# Designing a minibinder for mitochondrial inner membrane protease subunit 2

The target is mitochondrial inner membrane protease subunit 2 from Rhabditida.

Target sequence: MLRFVARMASSVCVAVTAFDVVGHPAVVTGASMSPTLEGSDARWWHRDMVWLTPRRIRSPYIGDIITFVSPREPDKVHIKRVTALEGDIDFRPKYRNEFMLVPKGCCWMESDNPENACDSNVYGPVSIGLMKNRATHIIWPPNRWKHLSAK

Starting binder: SEKLAKQDLWYLYSMEFGPDYEDIEEFKEYLKENYPDLFEKIGDEKFDEYIKEFREKVAKQLNQ

Predicted complex (target, then binder):
């Protein structure tokens, strides 16, 4: 009896640890990544659900969709697409009419929704140190299942 | 305004030094030298309070 309970507890601990390393599901909230991610419906079960992973969060690629701590408010979290990396010299932000240099240790983050520009066009580059997770897939609803790749 | 100054402080801290930067006195001296108007708006006591708040909040978010 005790050995069985210990094995059950160990299996739960291993599964929880693997889940934390591999990732976890999250419901999309807001319209900033529309139409790529749909999260504005008041009924949470109608919103997209994505898979979030901490893997490769410190080495983002252009096109990655990333959750990060707001550079305006440290208790808020945003989800945006990486559109430029540090050292990109030919980068021109979507809503600024000038070329910009992304500082070391930062990325430029932009909304996919043209009706929503509350992103790096408003608050500037985002430190990689603020990044939480990378969205890899839409996993719900079933008719929207797909891998979220670079655009 | 004080709210805008707090937001500017958070941005400078998170951007220039990083949200896990530990030498707060170095950041304070950087701010005094490079952004004296912002430091004067905030004040020394409120500066310490805001940085403590920022570190607590961001640590909570990144550890979730």
């Amino acid at each position: 009896m005790l050995r069985f309970v210990a094995r059950m507890a160990s299996s739960v601990c291993v599964a929880v640890t693997a889940f934390d390393v591999v990732g976890h599901p999250a419901v999309v909230t807001g319209a900033s990544m529309s139409p790529t991610l749909e999260g504005s419906d008041a009924r949470w079960w109608h919103r997209d659900m994505v898979w979030l992973t901490p893997r490769r969060i410190r080495s983002p690629y252009i096109g990655d969709i990333i959750t990060f701590v707001s550079p305006r408010e440290p208790d808020k979290v945003h989800i945006k697409r990486v559109t430029a990396l540090e050292g990109d010299i030919d980068f021109r932000p979507k809503y600024r009419n000038e070329f910009m240099l992304v500082p070391k240790g930062c990325c430029w983050m932009e909304s996919d929704n043209p009706e929503n520009a509350c992103d790096s066009n408003v608050y500037g580059p985002v430190s990689i140190g603020l990044m939480k997770n990378r969205a890899t897939h839409i996993i719900w609803p079933p008719n929207r299942w797909k891998h979220l790749s670079a655009k | 305004s004080e709210k805008l100054a707090k937001q500017d402080l958070w941005y400078l801290y998170s951007m220039e030094f990083g949200p896990d930067y530990e030498d707060i006195e170095e950041f304070k001296e950087y701010l005094k030298e490079n952004y004296p108007d912002l430091f004067e708006k905030i004040g020394d006591e409120k500066f310490d309070e805001y940085i403590k708040e920022f570190r607590e909040k961001v640590a909570k978010q990144l550890n979730q």

All structures and outcomes here are computed predictions, untested by experiment.

## Trial 1

Problem: Binder Y11 rests on target P71, while its helix 1 neighbour L12 makes no lasting contact. Do Y11L and L12I leave predicted binding unchanged?

Solution: No, predicted binding goes up, and this variant becomes the baseline, the design that subsequent substitutions build on and are compared with. L11 touches target P71 and Y123, while I12 stays clear. Leucine may suit this nonpolar patch, but neither substitution is isolated, and other contacts shift: binder W10 loses its hydrogen bonds to the target, and binder S14 gains one.

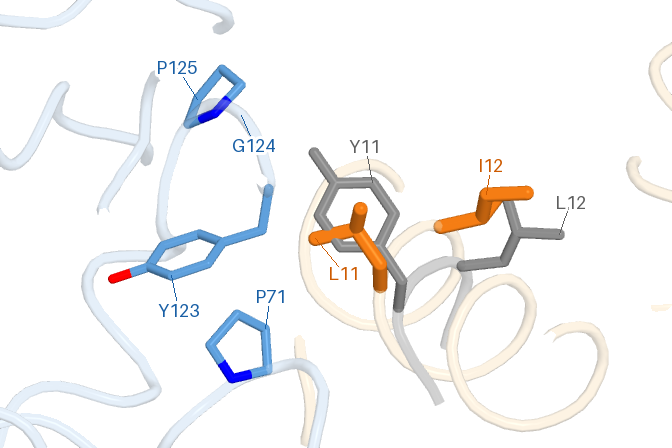
Y11L and L12I near target P71 and Y123, with old side chains gray, new ones orange and target residues blue. In every panel, a dashed line is a polar contact in that particular model; some don't hold up in repeat predictions, and the text doesn't count them.

## Trial 2

Problem: In helix 1, binder W10 lies against target P74, and the backbone of binder S14 hydrogen-bonds to target S127. Are W10Y and S14T a gain-of-affinity pair in the model?

Solution: No, predicted affinity falls sharply, and the baseline stays. No reliable pose emerges. A smaller ring or threonine's weaker helix preference could be responsible.

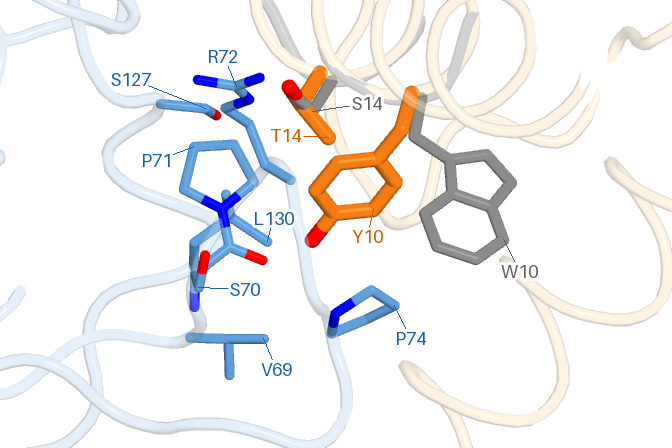
W10Y and S14T overlaid on the baseline pose, near target P74 and S127.

## Trial 3

Problem: Binder L4 grazes target R72. In helix 4, binder Q61 touches target V69 and hydrogen-bonds with target D75 and K132. Do L4K and Q61R impair predicted binding?

Solution: Yes, predicted binding is severely impaired, and both are dropped. The binder cannot be placed confidently, so no contacts show which added positive charge matters, if either does.

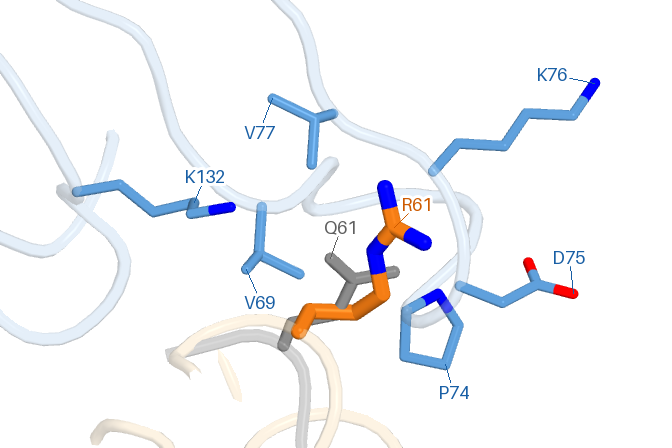
Q61R near target V69, D75 and K132.

## Trial 4

Problem: Binder M15 in helix 1 contacts target P103, C106 and P125. In the following loop, binder P19 meets target G129 and L130. What is the expected effect of M15Y with P19F?

Solution: They are expected to diminish binding greatly, so the baseline holds. Y15 retains only target P125, and F19 has no stable partner. The aromatic rings may fit poorly where flexible methionine and compact proline sat.

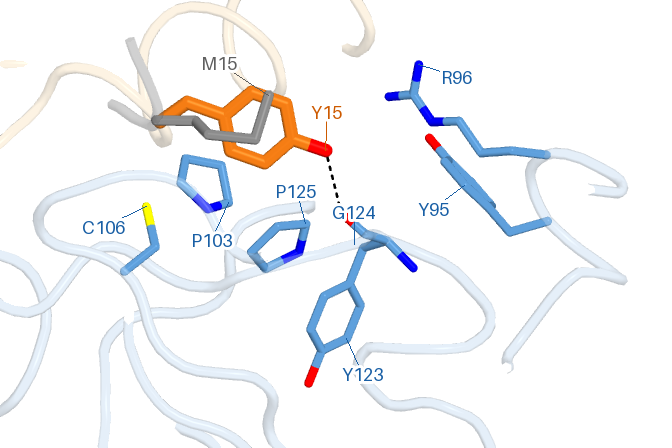
M15Y near target P103, C106 and P125.

## Trial 5

Problem: Binder Q61 touches target V69, hydrogen-bonds to the backbone of target D75, and bonds to target K132 through its own backbone. Does Q61L leave predicted binding unchanged?

Solution: No, predicted binding rises, and Q61L joins the baseline. Leucine gives up the D75 hydrogen bond, keeps the K132 bond, and nestles against target V69, D75 and K76. Broader packing probably outweighs the lost polar contact.

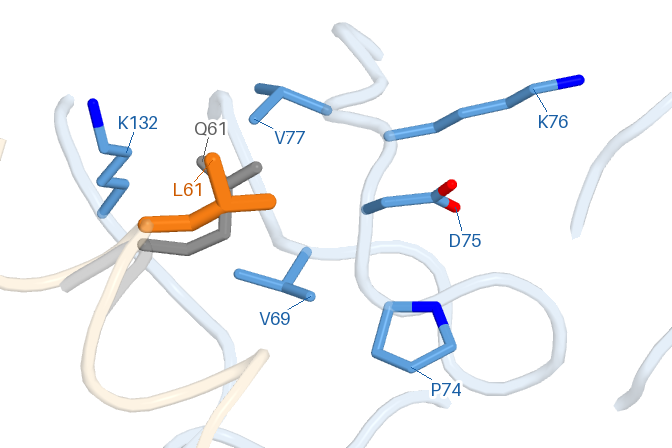
Q61L near target V69, D75 and K76.

## Trial 6

Problem: In helix 4, binder F54 sits on target P74, and binder L61 on target V69, D75 and K76. Are F54Y and L61K predicted to gain affinity?

Solution: Yes, predicted affinity improves, and both enter the baseline. Y54 keeps P74 and adds a hydrogen bond to the backbone of target P71. K61 lies along target V69, D75 and V77, restores the bond to D75's backbone and keeps the K132 bond. Each pairs packing with a polar tip, so either could account for the gain.

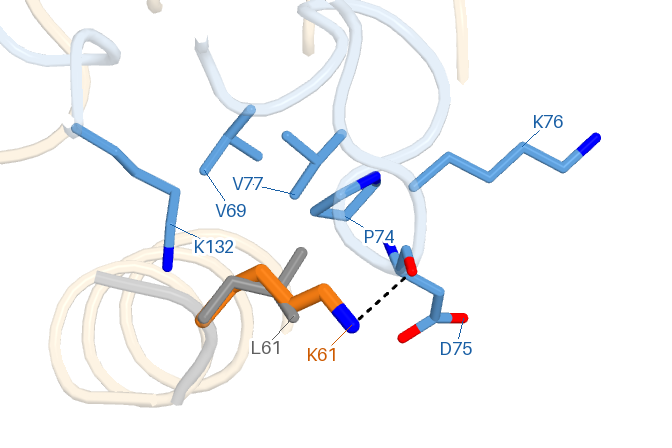
L61K near target V69, D75 and V77.

## Trial 7

Problem: Binder W10 touches target P74, and binder L11 touches target P71, R72 and Y123. Do W10Y and L11Y impair modelled binding?

Solution: No, modelled binding is about the same, and the baseline stays. Y10 keeps P74. Y11 reaches target G124 and P125 and hydrogen-bonds to the target backbone at Y123 and P125. These bonds may merely repay the cost of displacing water, or the substitutions may offset each other.

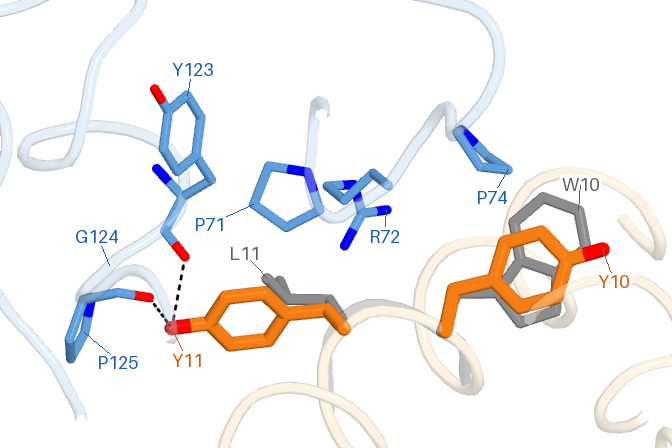
L11Y and W10Y near target P74, Y123 and P125.

## Trial 8

Problem: Binder L62 in helix 4 fits against target V69, L130 and K132. What effect on binding is expected from L62W?

Solution: It is expected to weaken binding greatly and is discarded. W62 hydrogen-bonds to the backbone of target M131 but loses leucine's packing. Tryptophan is probably too bulky for this spot.

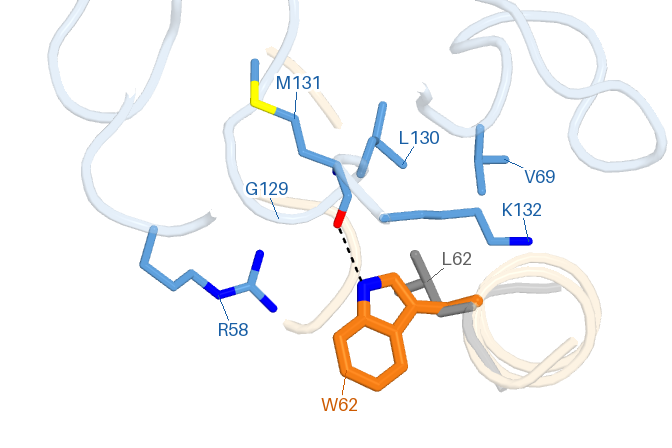
L62W near target V69, L130 and M131.

## Trial 9

Problem: Binder K61 engages target V69, D75 and V77, and both it and the terminal Q64 bond to target K132 through their backbones. Do K61Y and Q64E leave predicted binding unchanged?

Solution: No, predicted binding goes down, and neither is kept. Y61 holds only its backbone bond, and E64 just brushes K132. Lost contacts at either position could explain the decline.

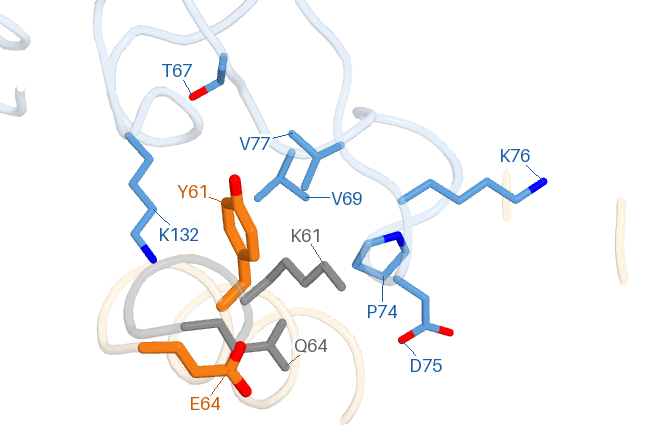
K61Y and Q64E near target V69, D75 and K132.

## Trial 10

Problem: Binder Q7 leans on target R72, and binder L11 on target P71, R72 and Y123. Do Q7N and L11Y bring a gain in predicted affinity?

Solution: No, predicted affinity is essentially unchanged, and the baseline stands. N7 still touches R72, and Y11 again bonds to the target backbone at Y123 and P125. As in trial 7, extra hydrogen bonds come with no net benefit.

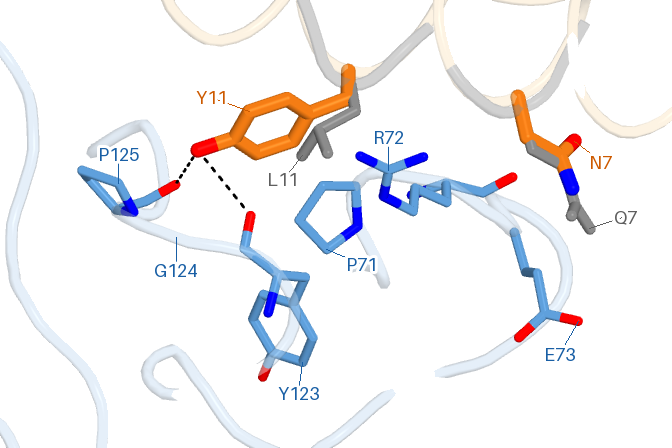
L11Y and Q7N near target R72, Y123 and P125.

## Trial 11

Problem: Binder A59 in helix 4 has no persistent target contact. Does A59E impair predicted binding?

Solution: No, predicted binding is left about intact, and the baseline is retained. E59 also stays off the target, so its charge is probably accommodated by solvent.

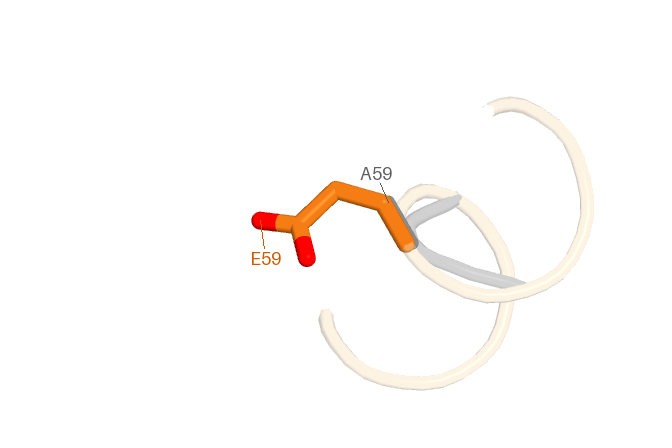
A59E, with no target residue close enough to draw.

## Trial 12

Problem: In helix 4, binder K57 touches target P74 and forms a salt bridge with target D75, whose backbone bonds to binder K61. How are K57V and K61Y expected to affect binding?

Solution: Expected binding drops steeply, and the pair is rejected. There is no dependable pose to inspect. Removing both lysines near an aspartate may be costly, as may placing branched valine in a helix.

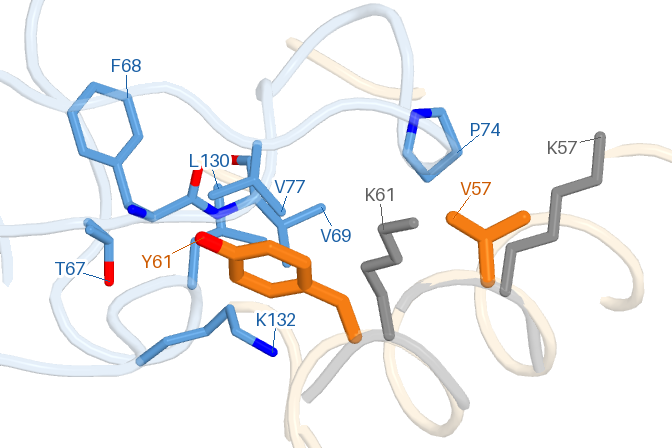
K61Y and K57V overlaid on the baseline pose, near target V69, P74 and V77.

## Trial 13

Problem: Binder Y54 covers target P74 and hydrogen-bonds to the backbone of target P71. Does Y54D leave computed binding unchanged?

Solution: No, computed binding goes far down, so Y54 stays. The binder's placement becomes uncertain. Short, charged aspartate probably can neither cover the proline nor reach that backbone.

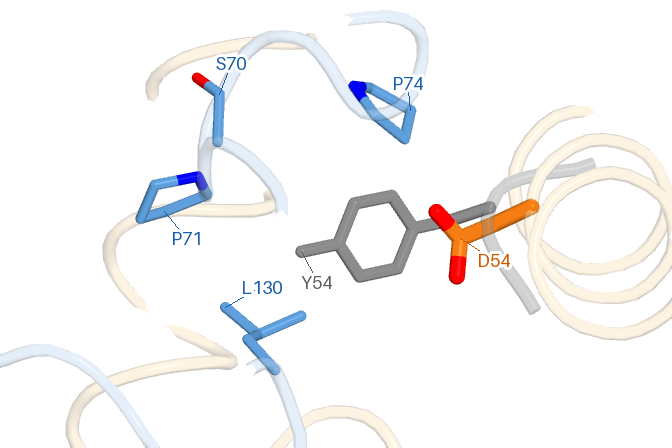
Y54D overlaid on the baseline pose, near target P71 and P74.

## Trial 14

Problem: Binder L11 sits among target P71, R72 and Y123. Is L11D predicted to be a gain-of-affinity substitution?

Solution: No, it greatly reduces predicted affinity and is set aside. D11 forms a salt bridge with R72 but leaves P71 and Y123. Binder D8 loses its own bridge to R72, and binder M15 leaves target P125. The design seems to sacrifice nonpolar packing just to exchange one salt bridge for another.

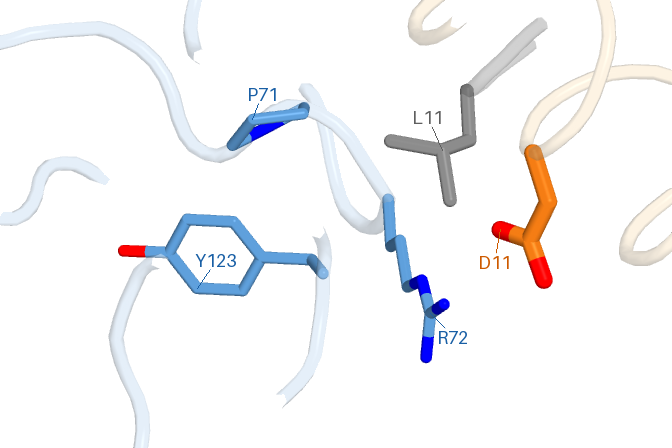
L11D near target P71, R72 and Y123.

## Trial 15

Problem: Binder K57 contacts target P74 and pairs its charge with target D75. Does K57L impair predicted binding?

Solution: No, predicted binding holds roughly level, and the baseline remains. L57 keeps P74 without the salt bridge, suggesting that the bridge adds little or that leucine's packing compensates.

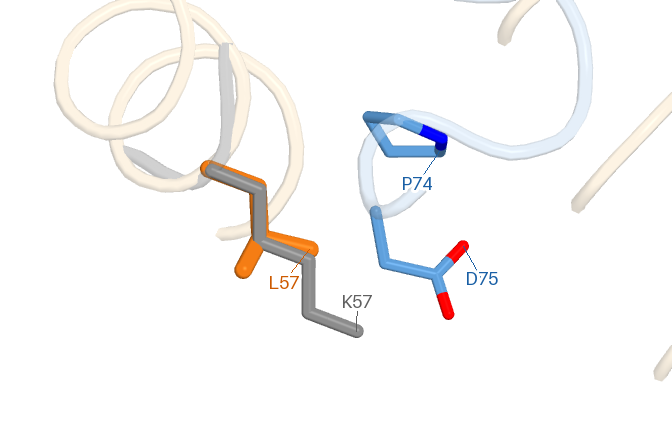
K57L near target P74 and D75.

## Trial 16

Problem: Binder W10 meets target P74, and binder K61 meets target V69, D75, V77 and K132. What is the expected effect of W10Y with K61Q?

Solution: They are expected to diminish binding sharply and are not adopted. No trustworthy pose results. Each residue is tolerated in an earlier design, so the combination or its context may matter, but the contacts offer no explanation.

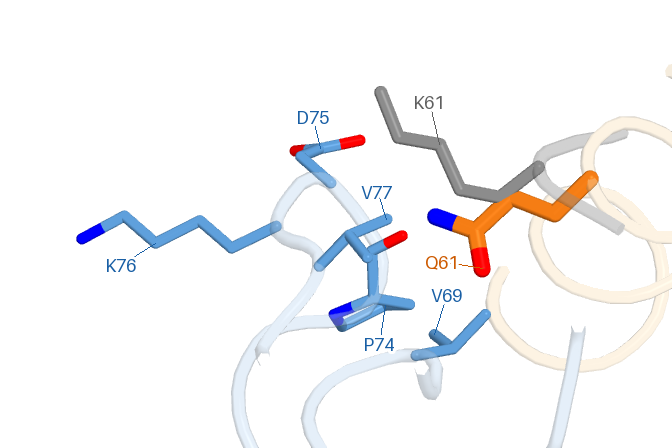
K61Q overlaid on the baseline pose, near target V69, D75 and V77.

## Trial 17

Problem: Binder loop residue P19 rests against target G129 and L130. Does P19A leave predicted binding unchanged?

Solution: No, predicted binding declines, and proline stays. A19 makes no sustained contact. Proline's ring probably supplies both a packing surface and the rigidity that positions the loop.

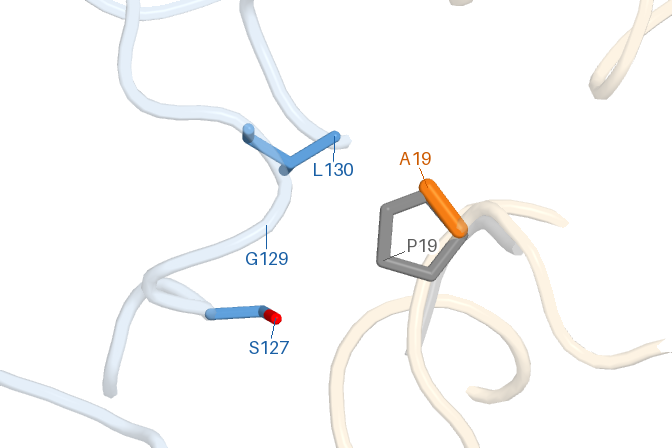
P19A near target G129 and L130.

## Trial 18

Problem: Binder P19 touches target G129 and L130, while binder I24 in helix 2 has no regular target partner. Do P19L and I24K raise predicted affinity?

Solution: No, they reduce predicted affinity, and the baseline is kept. Neither new residue settles on the target, and binder F17 takes over G129 and L130. The loop may rearrange without proline, though I24K could contribute.

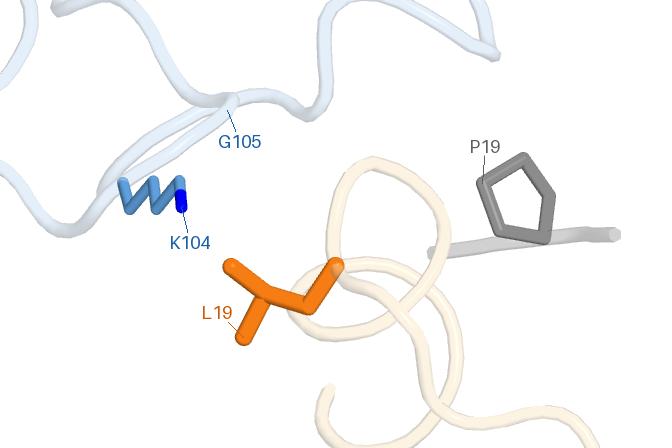
P19L near target K104 and G105, with the old binder overlaid on the new pose.

## What the predictions favor

The best design comes from trial 6 and carries Y11L, L12I, F54Y and Q61K relative to the start. Its predicted binding is far better, and its interface is confidently modelled.

Final binder: SEKLAKQDLWLIYSMEFGPDYEDIEEFKEYLKENYPDLFEKIGDEKFDEYIKEYREKVAKKLNQ

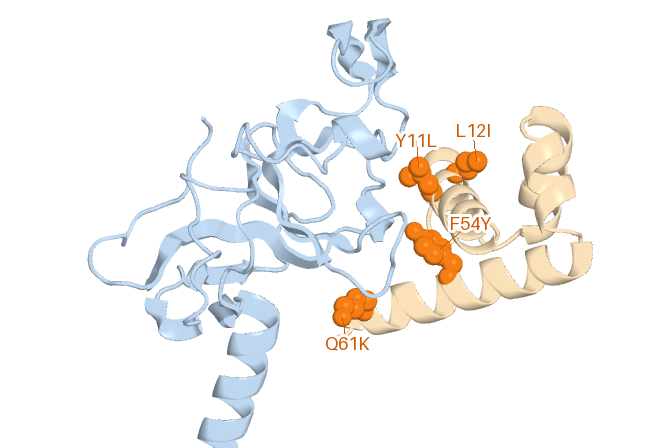
The final complex, with the target pale blue, the binder pale orange and side chains that differ from the start as orange spheres.

The predictions favor a binder whose helices 1 and 4 both pack against the target loop around P71 to D75. In binder helix 1, position 11 suits leucine or tyrosine against target P71 and Y123, but not aspartate. Binder W10 and M15 are prudent to keep, though neither is changed alone. In the adjoining loop, every variant that replaces P19 fares worse.

In binder helix 4, the predictions favor an aromatic ring at 54 over target P74, and leucine over tryptophan at 62. Position 61 does best with leucine or lysine, whose aliphatic carbons lie along target V69, while variants with tyrosine or arginine there fare poorly, always alongside another substitution. Binder position 57 accepts lysine or leucine, and 59 tolerates glutamate.

Above all, the predictions favor preserving snug nonpolar packing. Avoid giving it up for a new salt bridge or hydrogen bond, or putting a bulky ring where a smaller side chain already fits.